Editing a minibinder against an Imm30 family immunity protein

The target is an Imm30 family immunity protein from Acinetobacter calcoaceticus.

Target sequence: MQAIDTALAEFMAFNDPSVIRPLIRLIEDSAQYDEAIFSIIHSIESFDDDVYISEALKELPYLVHKSPKWADILFMRILNSDSARECMIEKLYLASSEIKSAVLWAVTKINERSPKFLEKTLSIMVVAKRCL

Starting binder sequence: MSPLEMFEEMFEILKEMYGMFGYSTAKDLKQALNNLLWLKRKFPEIKSEELDNFIAYIKRKIKEAEQ

Here is the predicted structure of the unmutated complex.
């Protein structure tokens, strides 16, 4: 806990968006303390949504394979933020097939578990399916 | 994407999910109904007899599931 908090403070000191992808790479489903992972998530969420979502989408294919539990949690947090969700939809129009497929996977897992999220996921599904 | 294209794609997704997941409990059917009603509210300018008929069908299935 203390070591990860110290590393986060050092990474975040310059508000440099290049830290977002390395920080996401520290997320592990095997982590002993959820609070450490939430500290990472809160740190990357502190960036402007435009840059946060751009970098998070680039890492999403890796994260869904490596740590699907936390990928699901991070994705739900994006869905629950109107600003982040709309930003993601905008970026998906031009995203690679790999990113679109990862988004569809994440959305499908959420919808299987909680169909109540369909109001937030339907536009995402439409956009991610186009030109896939 | 035009509003009509978006509506049509969303409605296809909702129909596909209903067919795939076999919503049979009253709780699940009520959630499907809520999603269809949301779709109708989201596109108030689009009139769809098919959507209205599907909403009516789901309402009947809810009554049957509650018996």
């Amino acid at each position: 806990m203390q070591a990860i908090d110290t590393a986060l403070a050092e990474f975040m000191a310059f508000n440099d968006p290049s830290v977002i992808r390395p920080l996401i790479r520290l997320i592990e489903d095997s982590a002993q303390y959820d609070e450490a992972i939430f500290s990472i998530i809160h740190s990357i969420e502190s960036f402007d949504d435009d840059v946060y979502i751009s970098e998070a989408l680039k890492e999403l294919p890796y994260l869904v394979h490596k740590s699907p539990k936390w990928a699901d949690i991070l994705f739900m947090r994006i869905l629950n933020s109107d600003s982040a969700r709309e930003c993601m939809i905008e970026k998906l129009y031009l995203a690679s097939s790999e990113i679109k497929s990862a988004v569809l996977w994440a959305v499908t897992k959420i919808n299987e578990r909680s169909p109540k999220f369909l109001e937030k996921t339907l536009s995402i599904m439409v956009v991610a399916k186009r030109c896939l | 994407m035009s509003p009509l294209e978006m509506f049509e794609e969303m409605f296809e997704i909702l129909k596909e999910m209903y067919g795939m997941f076999g919503y049979s409990t009253a709780k699940d059917l009520k959630q499907a109904l809520n999603n269809l009603l949301w779709l109708k509210r989201k596109f108030p300018e689009i009139k769809s007899e098919e959507l209205d008929n599907f909403i009516a069908y789901i309402k009947r299935k809810i009554k049957e599931a509650e018996q």

Every structure and outcome here is a computed prediction, and none comes from a laboratory measurement.

Problem 1. We are deciding which designs to keep. Should changing the binder's Ile13 to Met and Tyr23 to Gln weaken predicted binding relative to the starting design?

Solution. Yes, it is predicted to bind worse, so the start remains the running best. Ile13, in the binder's first helix, rests against the target's Leu122, Met125 and Val126, while Tyr23, in a loop, grazes the target's Pro115. The variant has no reliable placement on the target, and neither edit can be singled out.

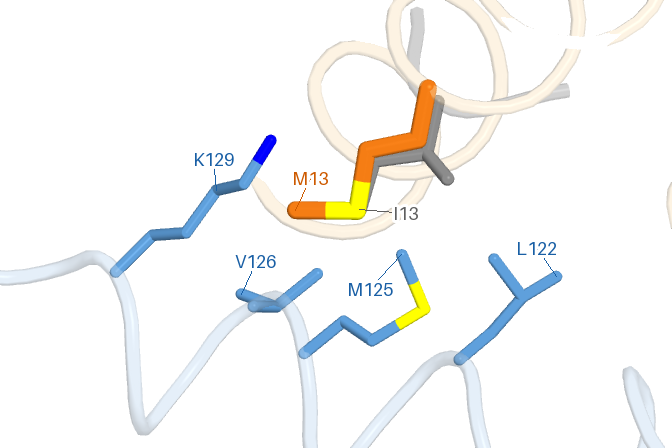
Ile13 to Met near Leu122, Met125, Val126 and Lys129, with the old side chain gray, the new one orange and target residues blue. Only one of the repeated predictions is pictured each time, with dashes for its possible hydrogen bonds; the text counts only contacts that most of the models share.

Problem 2. Is the Glu9 to Ala variant worse at binding than the running best?

Solution. Yes, it is predicted to be far worse and is dropped. Glu9, in the first helix, lies against the target's Val126. Alanine shortens the side chain and removes a charge, but that one contact does not explain why the modelled complex becomes uncertain.

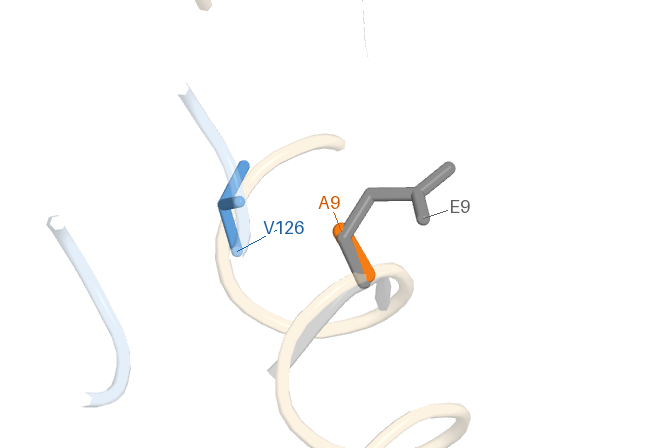
Glu9 to Ala beside the target's Val126.

Problem 3. True or false: with Met6 to Glu, Glu9 to Ala, Gly19 to Lys and Ala32 to Phe, the binder no longer binds as well as the running best.

Solution. False; predicted binding is far better, and all four edits carry forward. In the second helix, Phe32 reaches the target's Pro115 and Leu118, which alanine did not, plausibly burying more nonpolar surface. The binder's Phe21 gains contact with the target's Thr108 and Asn111, and Tyr23 hydrogen-bonds to the Asn111 backbone, though the binder's Gln31 leaves Pro115. Glu6 gives up methionine's contact with the target's Val126, Ala9 still touches that valine, and Lys19 makes no lasting contact. No edit earns sole credit, and Ala9, costly alone, is tolerated in this company.

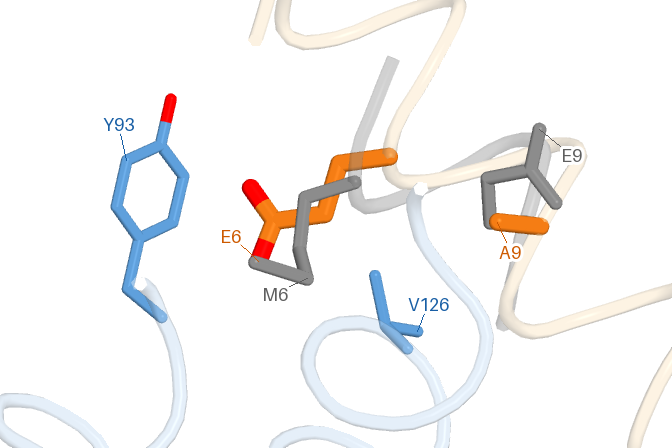
Glu9 to Ala and Met6 to Glu, with the target's Tyr93 and Val126.

Problem 4. What would you expect from Met20 to Arg with Pro44 to Gly?

Solution. Expect stronger binding, probably; this becomes the running best. Position 20, in the first helix, only brushes the target's Thr108 with either side chain, and loop position 44 has no stable contact before or after. The contacts leave the gain unexplained.

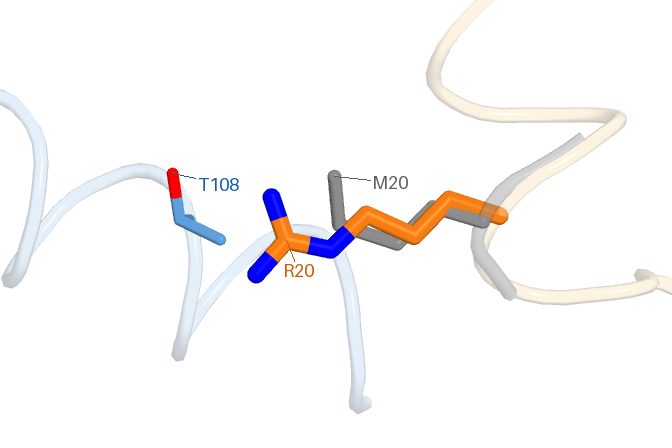
Met20 to Arg beside the target's Thr108.

Problem 5. Should a variant with Ile13 to Val, Glu16 to Gly, Met17 to Gln and Phe21 to Met bind worse than the running best?

Solution. Yes, far worse in the prediction, so it is discarded. All four edits lie in the first helix. The shorter Val13 keeps the target's Leu122 and Met125 but loses Val126 and Lys129, and Gly16 removes a salt bridge to Lys129. Gln17 puts a polar group against the target's Leu118, while Met21 retains Glu112 but not Thr108 or Asn111. The binder's Tyr23 also loses its hydrogen bond, and Phe32 leaves the target's Pro115. These losses probably add up.

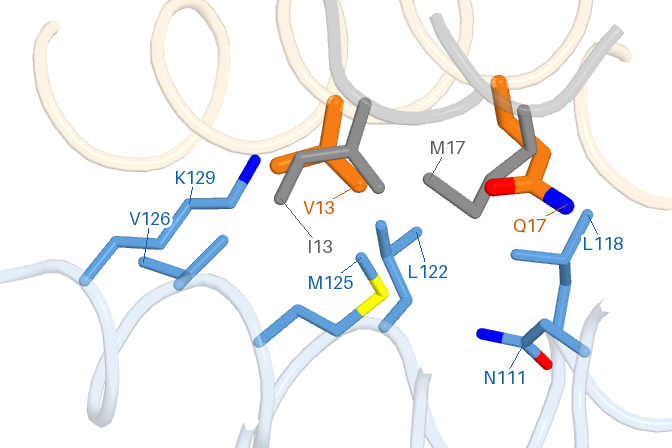
Ile13 to Val and Met17 to Gln, with the target's Asn111, Leu118, Leu122, Met125, Val126 and Lys129.

Problem 6. Is a variant with Glu16 to Phe, Arg20 to Val, Tyr23 to Phe and Gln31 to Glu worse at binding than the running best?

Solution. Yes, it is computed to be far worse and is not kept. No dependable complex emerges. In the running best, Glu16 pairs with the target's Lys129, Tyr23 bonds to the Asn111 backbone, and Gln31 bonds to Ser114. Phenylalanine has neither glutamate's charge nor tyrosine's hydroxyl, and glutamate lacks glutamine's hydrogen-bond donor, so several polar links may be lost together.

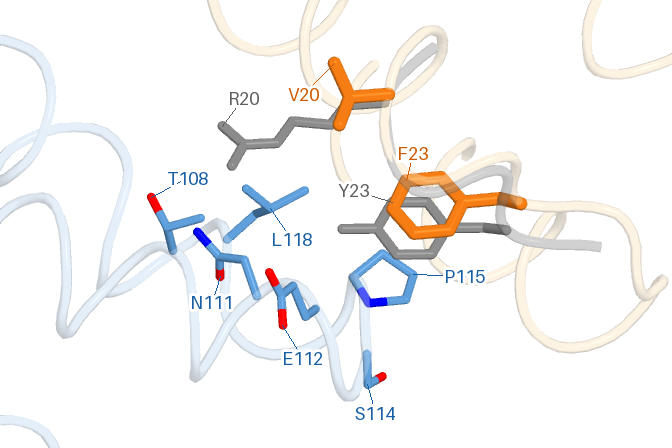
Tyr23 to Phe and Arg20 to Val, with the target's Thr108, Asn111, Glu112, Ser114, Pro115 and Leu118.

Problem 7. True or false: with Ile13 to Leu and Trp38 to Ile, the binder no longer binds as well as the running best.

Solution. True, it is predicted to bind less well, and the running best stands. Leu13 touches the same four target residues as isoleucine. Trp38, in the second helix, lies against the target's Glu119 and Leu122 and hydrogen-bonds to Glu119, whereas the smaller Ile38 holds neither. The binder's Glu16 also loses its salt bridge. Removing the tryptophan ring is a plausible cause, though it is not tested alone.

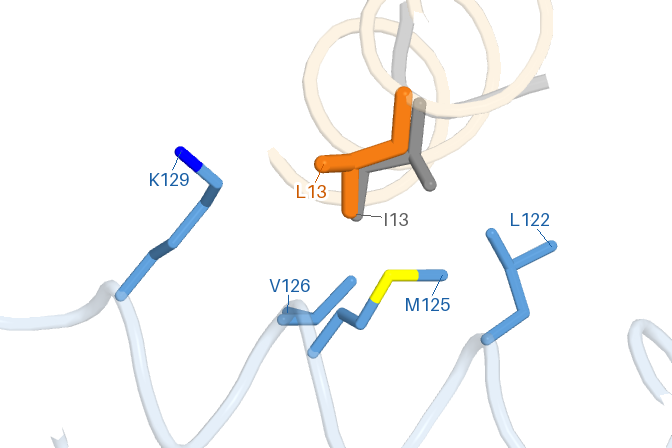
Ile13 to Leu among the target's Leu122, Met125, Val126 and Lys129.

Problem 8. What would you expect from Met10 to Pro, Ile13 to Val, Tyr23 to Glu and Phe32 to Gln?

Solution. Expect much weaker binding, likely; the variant is set aside. Its position on the target is uncertain. Met10 normally meets the target's Leu122 and Ser123, and a proline there may distort the first helix. The other edits shrink the side chain at 13 and replace both aromatic rings on the target's Pro115 and Leu118 with polar groups.

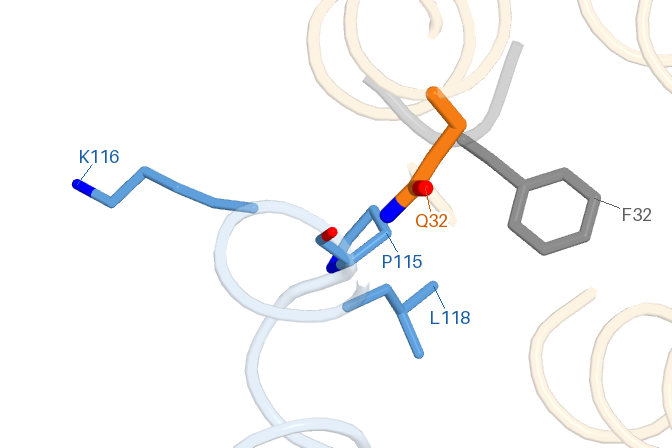
Phe32 to Gln, laid onto the earlier design's pose, with the target's Pro115, Lys116 and Leu118.

Problem 9. Should Asn35 to Leu with Trp38 to His bind worse than the running best?

Solution. Yes, predicted binding is far worse, and neither edit stays. Asn35, in the second helix, hydrogen-bonds to the backbone of the target's Pro115 and Glu119. Leu35 touches Leu118 and Glu119 without those bonds, and His38 loses tryptophan's contacts. Elsewhere, the binder's Leu14 leaves Leu118, Phe21 leaves Thr108 and Tyr23 loses its hydrogen bond, suggesting that the binder sits differently.

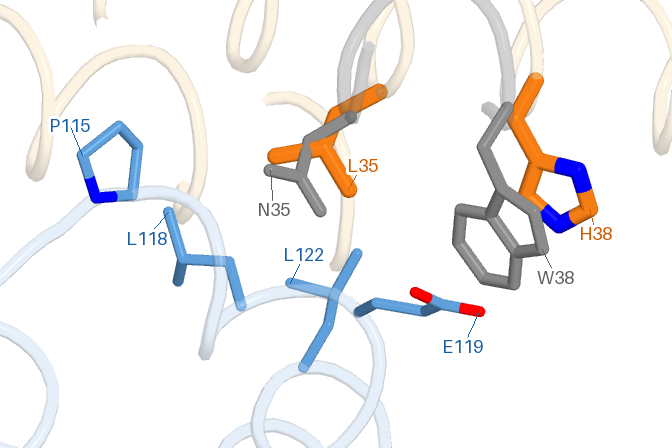
Asn35 to Leu and Trp38 to His, with the target's Pro115, Leu118, Glu119 and Leu122.

Problem 10. Is a variant with Met10 to Lys, Leu14 to Met, Glu16 to Phe and Phe32 to Gln worse at binding than the running best?

Solution. Yes, it is modelled as far worse and is dropped. Lys10 brings a charge near the target's Leu122 and Val126, while Met14 preserves contact with Leu118 and Leu122. Phe16 forfeits the salt bridge, and Gln32 merely skims the target's Pro115. The binder's Met17 gains the target's Asn111, but Asn35 loses its bond to Glu119. The lost charge pair and reduced nonpolar cover may both matter.

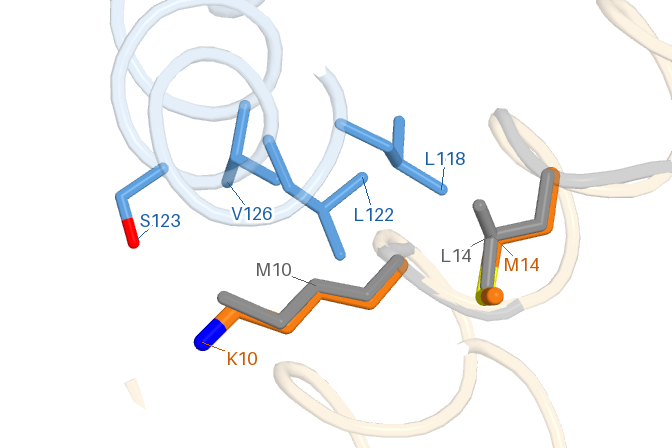
Met10 to Lys and Leu14 to Met, with the target's Leu118, Leu122, Ser123 and Val126.

Problem 11. True or false: with Glu16 to Arg, the binder no longer binds as well as the running best.

Solution. True, it is predicted to bind far less well, so Glu16 stays. The salt bridge to the target's Lys129 gives way to two positive charges close together. This lone edit suggests that position 16 needs a negative charge, consistent with the glycine and phenylalanine variants.

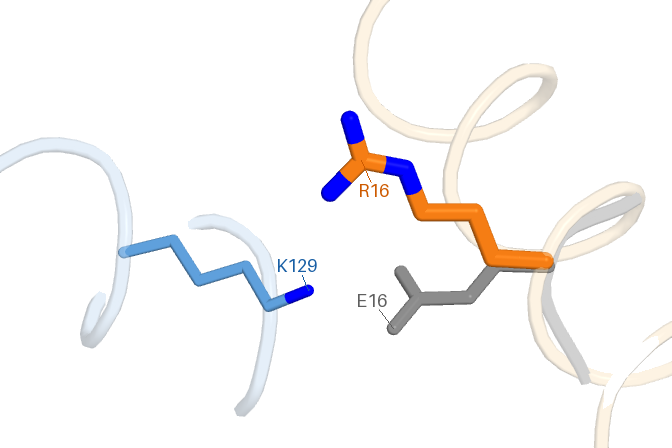
Glu16 to Arg beside the target's Lys129.

Problem 12. What would you expect from Met10 to Arg, Ile13 to Gln, Arg20 to Met and Phe32 to His?

Solution. Expect far weaker binding, probably; nothing carries forward. The prediction finds no convincing arrangement. Positions 10 and 13 cover the target's Leu122, and 32 covers Pro115 and Leu118. Charged or polar groups are costly to bury against such surfaces, which may account for the result.

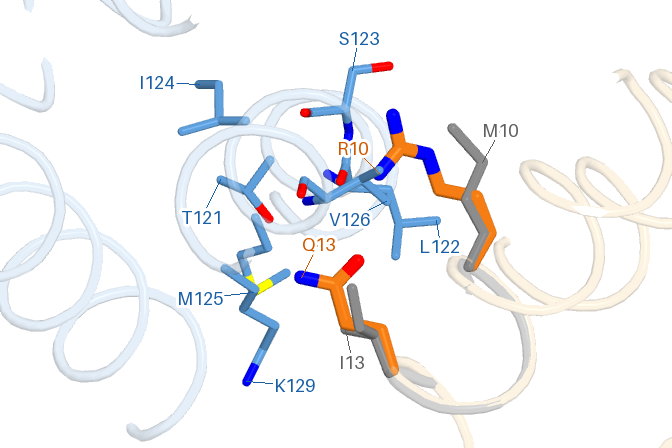
Ile13 to Gln and Met10 to Arg, laid onto the earlier design's pose, with the target's Thr121 through Val126 and Lys129.

Problem 13. Should Met10 to Phe with Tyr23 to Phe bind worse than the running best?

Solution. Yes, it should bind far worse by prediction, and is discarded. No trustworthy complex results. A rigid ring at 10 may fit the target's Leu122 and Ser123 less well than flexible methionine, and Phe23 lacks a hydroxyl for the Asn111 backbone. Either could be responsible.

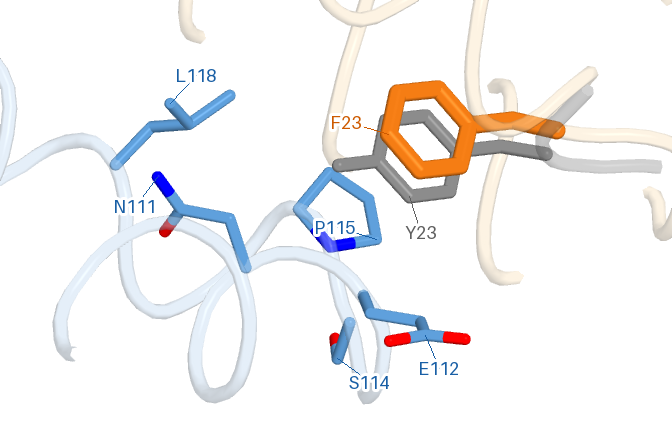
Tyr23 to Phe, with the target's Asn111, Glu112, Ser114, Pro115 and Leu118.

Problem 14. Is the Asn35 to Ala variant worse at binding than the running best?

Solution. No, it is predicted to be better and becomes the running best. Alanine gives up both hydrogen bonds to the target's backbone but still touches Leu118. Those bonds appear dispensable, and a small, helix-favoring residue may sit more comfortably here.

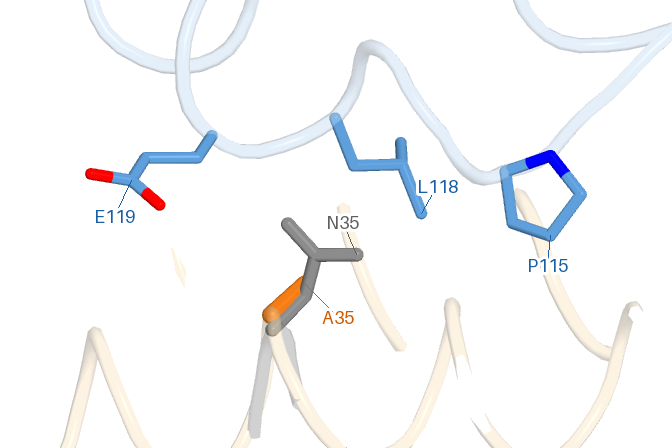
Asn35 to Ala, with the target's Pro115, Leu118 and Glu119.

Problem 15. True or false: with Met10 to Val, Ile13 to Met, Arg20 to Gln and Tyr23 to Phe, the binder no longer binds as well as the running best.

Solution. True; computed binding is far worse, and the edits are dropped. The variant cannot be placed with confidence. Positions 10 and 13 stay nonpolar but change shape over the target's Leu122, and Tyr23 again loses its hydroxyl. Their separate effects are unknown.

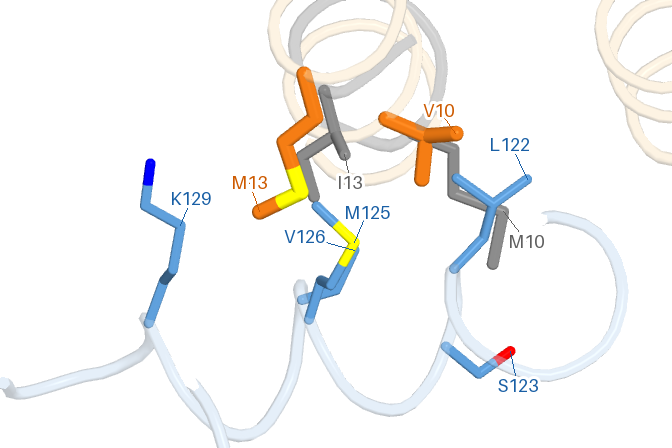
Ile13 to Met and Met10 to Val, with the target's Leu122, Ser123, Met125, Val126 and Lys129.

Problem 16. What would you expect from Ala35 to Gln?

Solution. Expect weaker binding, likely, so Ala35 stays. Glutamine keeps contact with the target's Leu118 and adds a hydrogen bond to the Glu119 backbone. However, the binder's Met17 shifts from Leu118 to Met125, and Gln31 leaves Pro115. Extra bulk may unsettle the fit, in keeping with the asparagine and leucine variants.

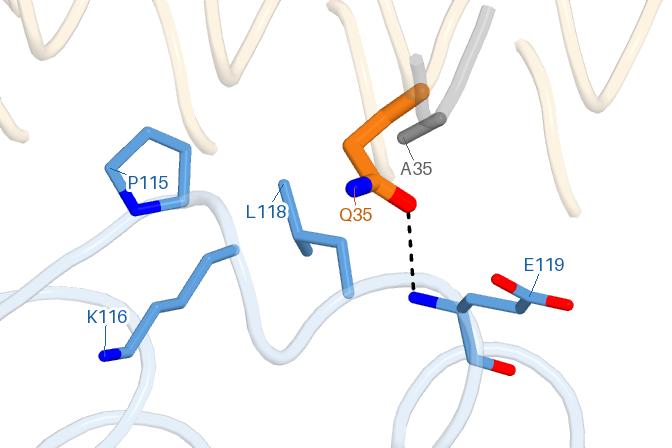
Ala35 to Gln, with the target's Pro115, Lys116, Leu118 and Glu119.

Problem 17. Should Ala9 to Ser with Phe32 to Met bind worse than the running best?

Solution. No, predicted binding is about the same, and the running best is retained. Ser9 still touches the target's Val126. Met32 keeps Leu118 but loses Pro115, and the binder's Gln31 loses its bond to the target's Ser114. A large nonpolar side chain at 32 may suffice without being aromatic.

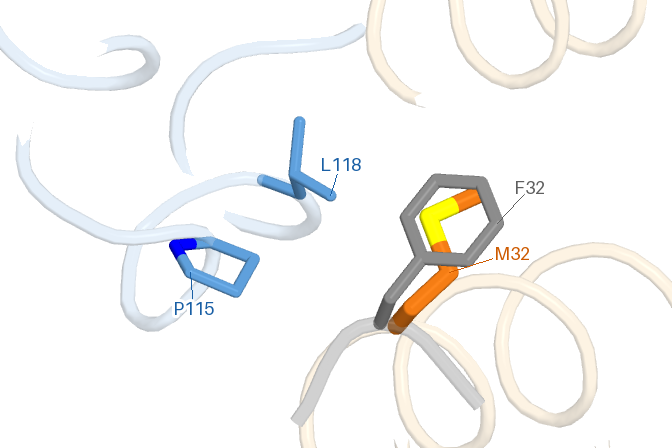
Phe32 to Met, with the target's Pro115 and Leu118.

The best design overall comes from trial 14 and is predicted to bind far better than the start, with a confidently modelled interface. It carries Met6 to Glu, Glu9 to Ala, Gly19 to Lys, Met20 to Arg, Ala32 to Phe, Asn35 to Ala and Pro44 to Gly.

Final sequence: MSPLEEFEAMFEILKEMYKRFGYSTAKDLKQFLNALLWLKRKFGEIKSEELDNFIAYIKRKIKEAEQ

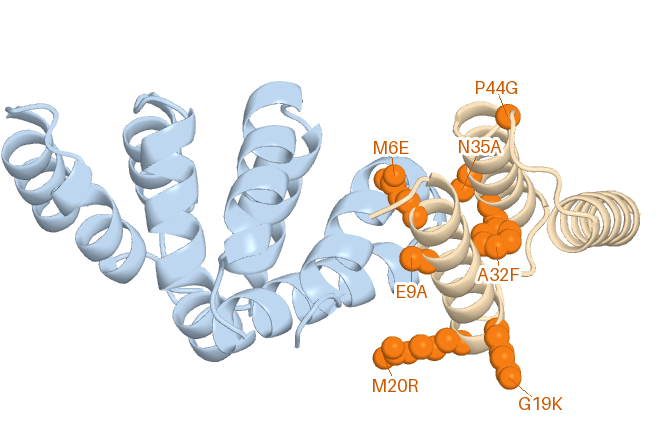
The whole final complex, with the target pale blue, the binder pale orange and side chains that differ from the start as orange spheres.

The predictions favor a binder that covers the target's Leu118, Leu122, Met125 and Val126 with nonpolar side chains, here Met10, Ile13, Leu14 and Met17. They favor a large nonpolar residue at binder position 32 and a small one at 35, both against Leu118, and a negative charge at 16 facing the target's Lys129. The best design also keeps Phe21 against the target's Thr108, Asn111 and Glu112, Tyr23 bonded to the Asn111 backbone, Gln31 beside Pro115 and Lys116, and Trp38 on Glu119 and Leu122.

Single edits argue most directly against a positive charge at 16 and the larger amide side chains at 35, and they warn that Ala9 depends on its accompanying edits. Less certainly, because the changes come in groups, the predictions disfavor replacing Met10 or Ile13, removing the Tyr23 hydroxyl, shrinking Trp38 or making position 32 polar.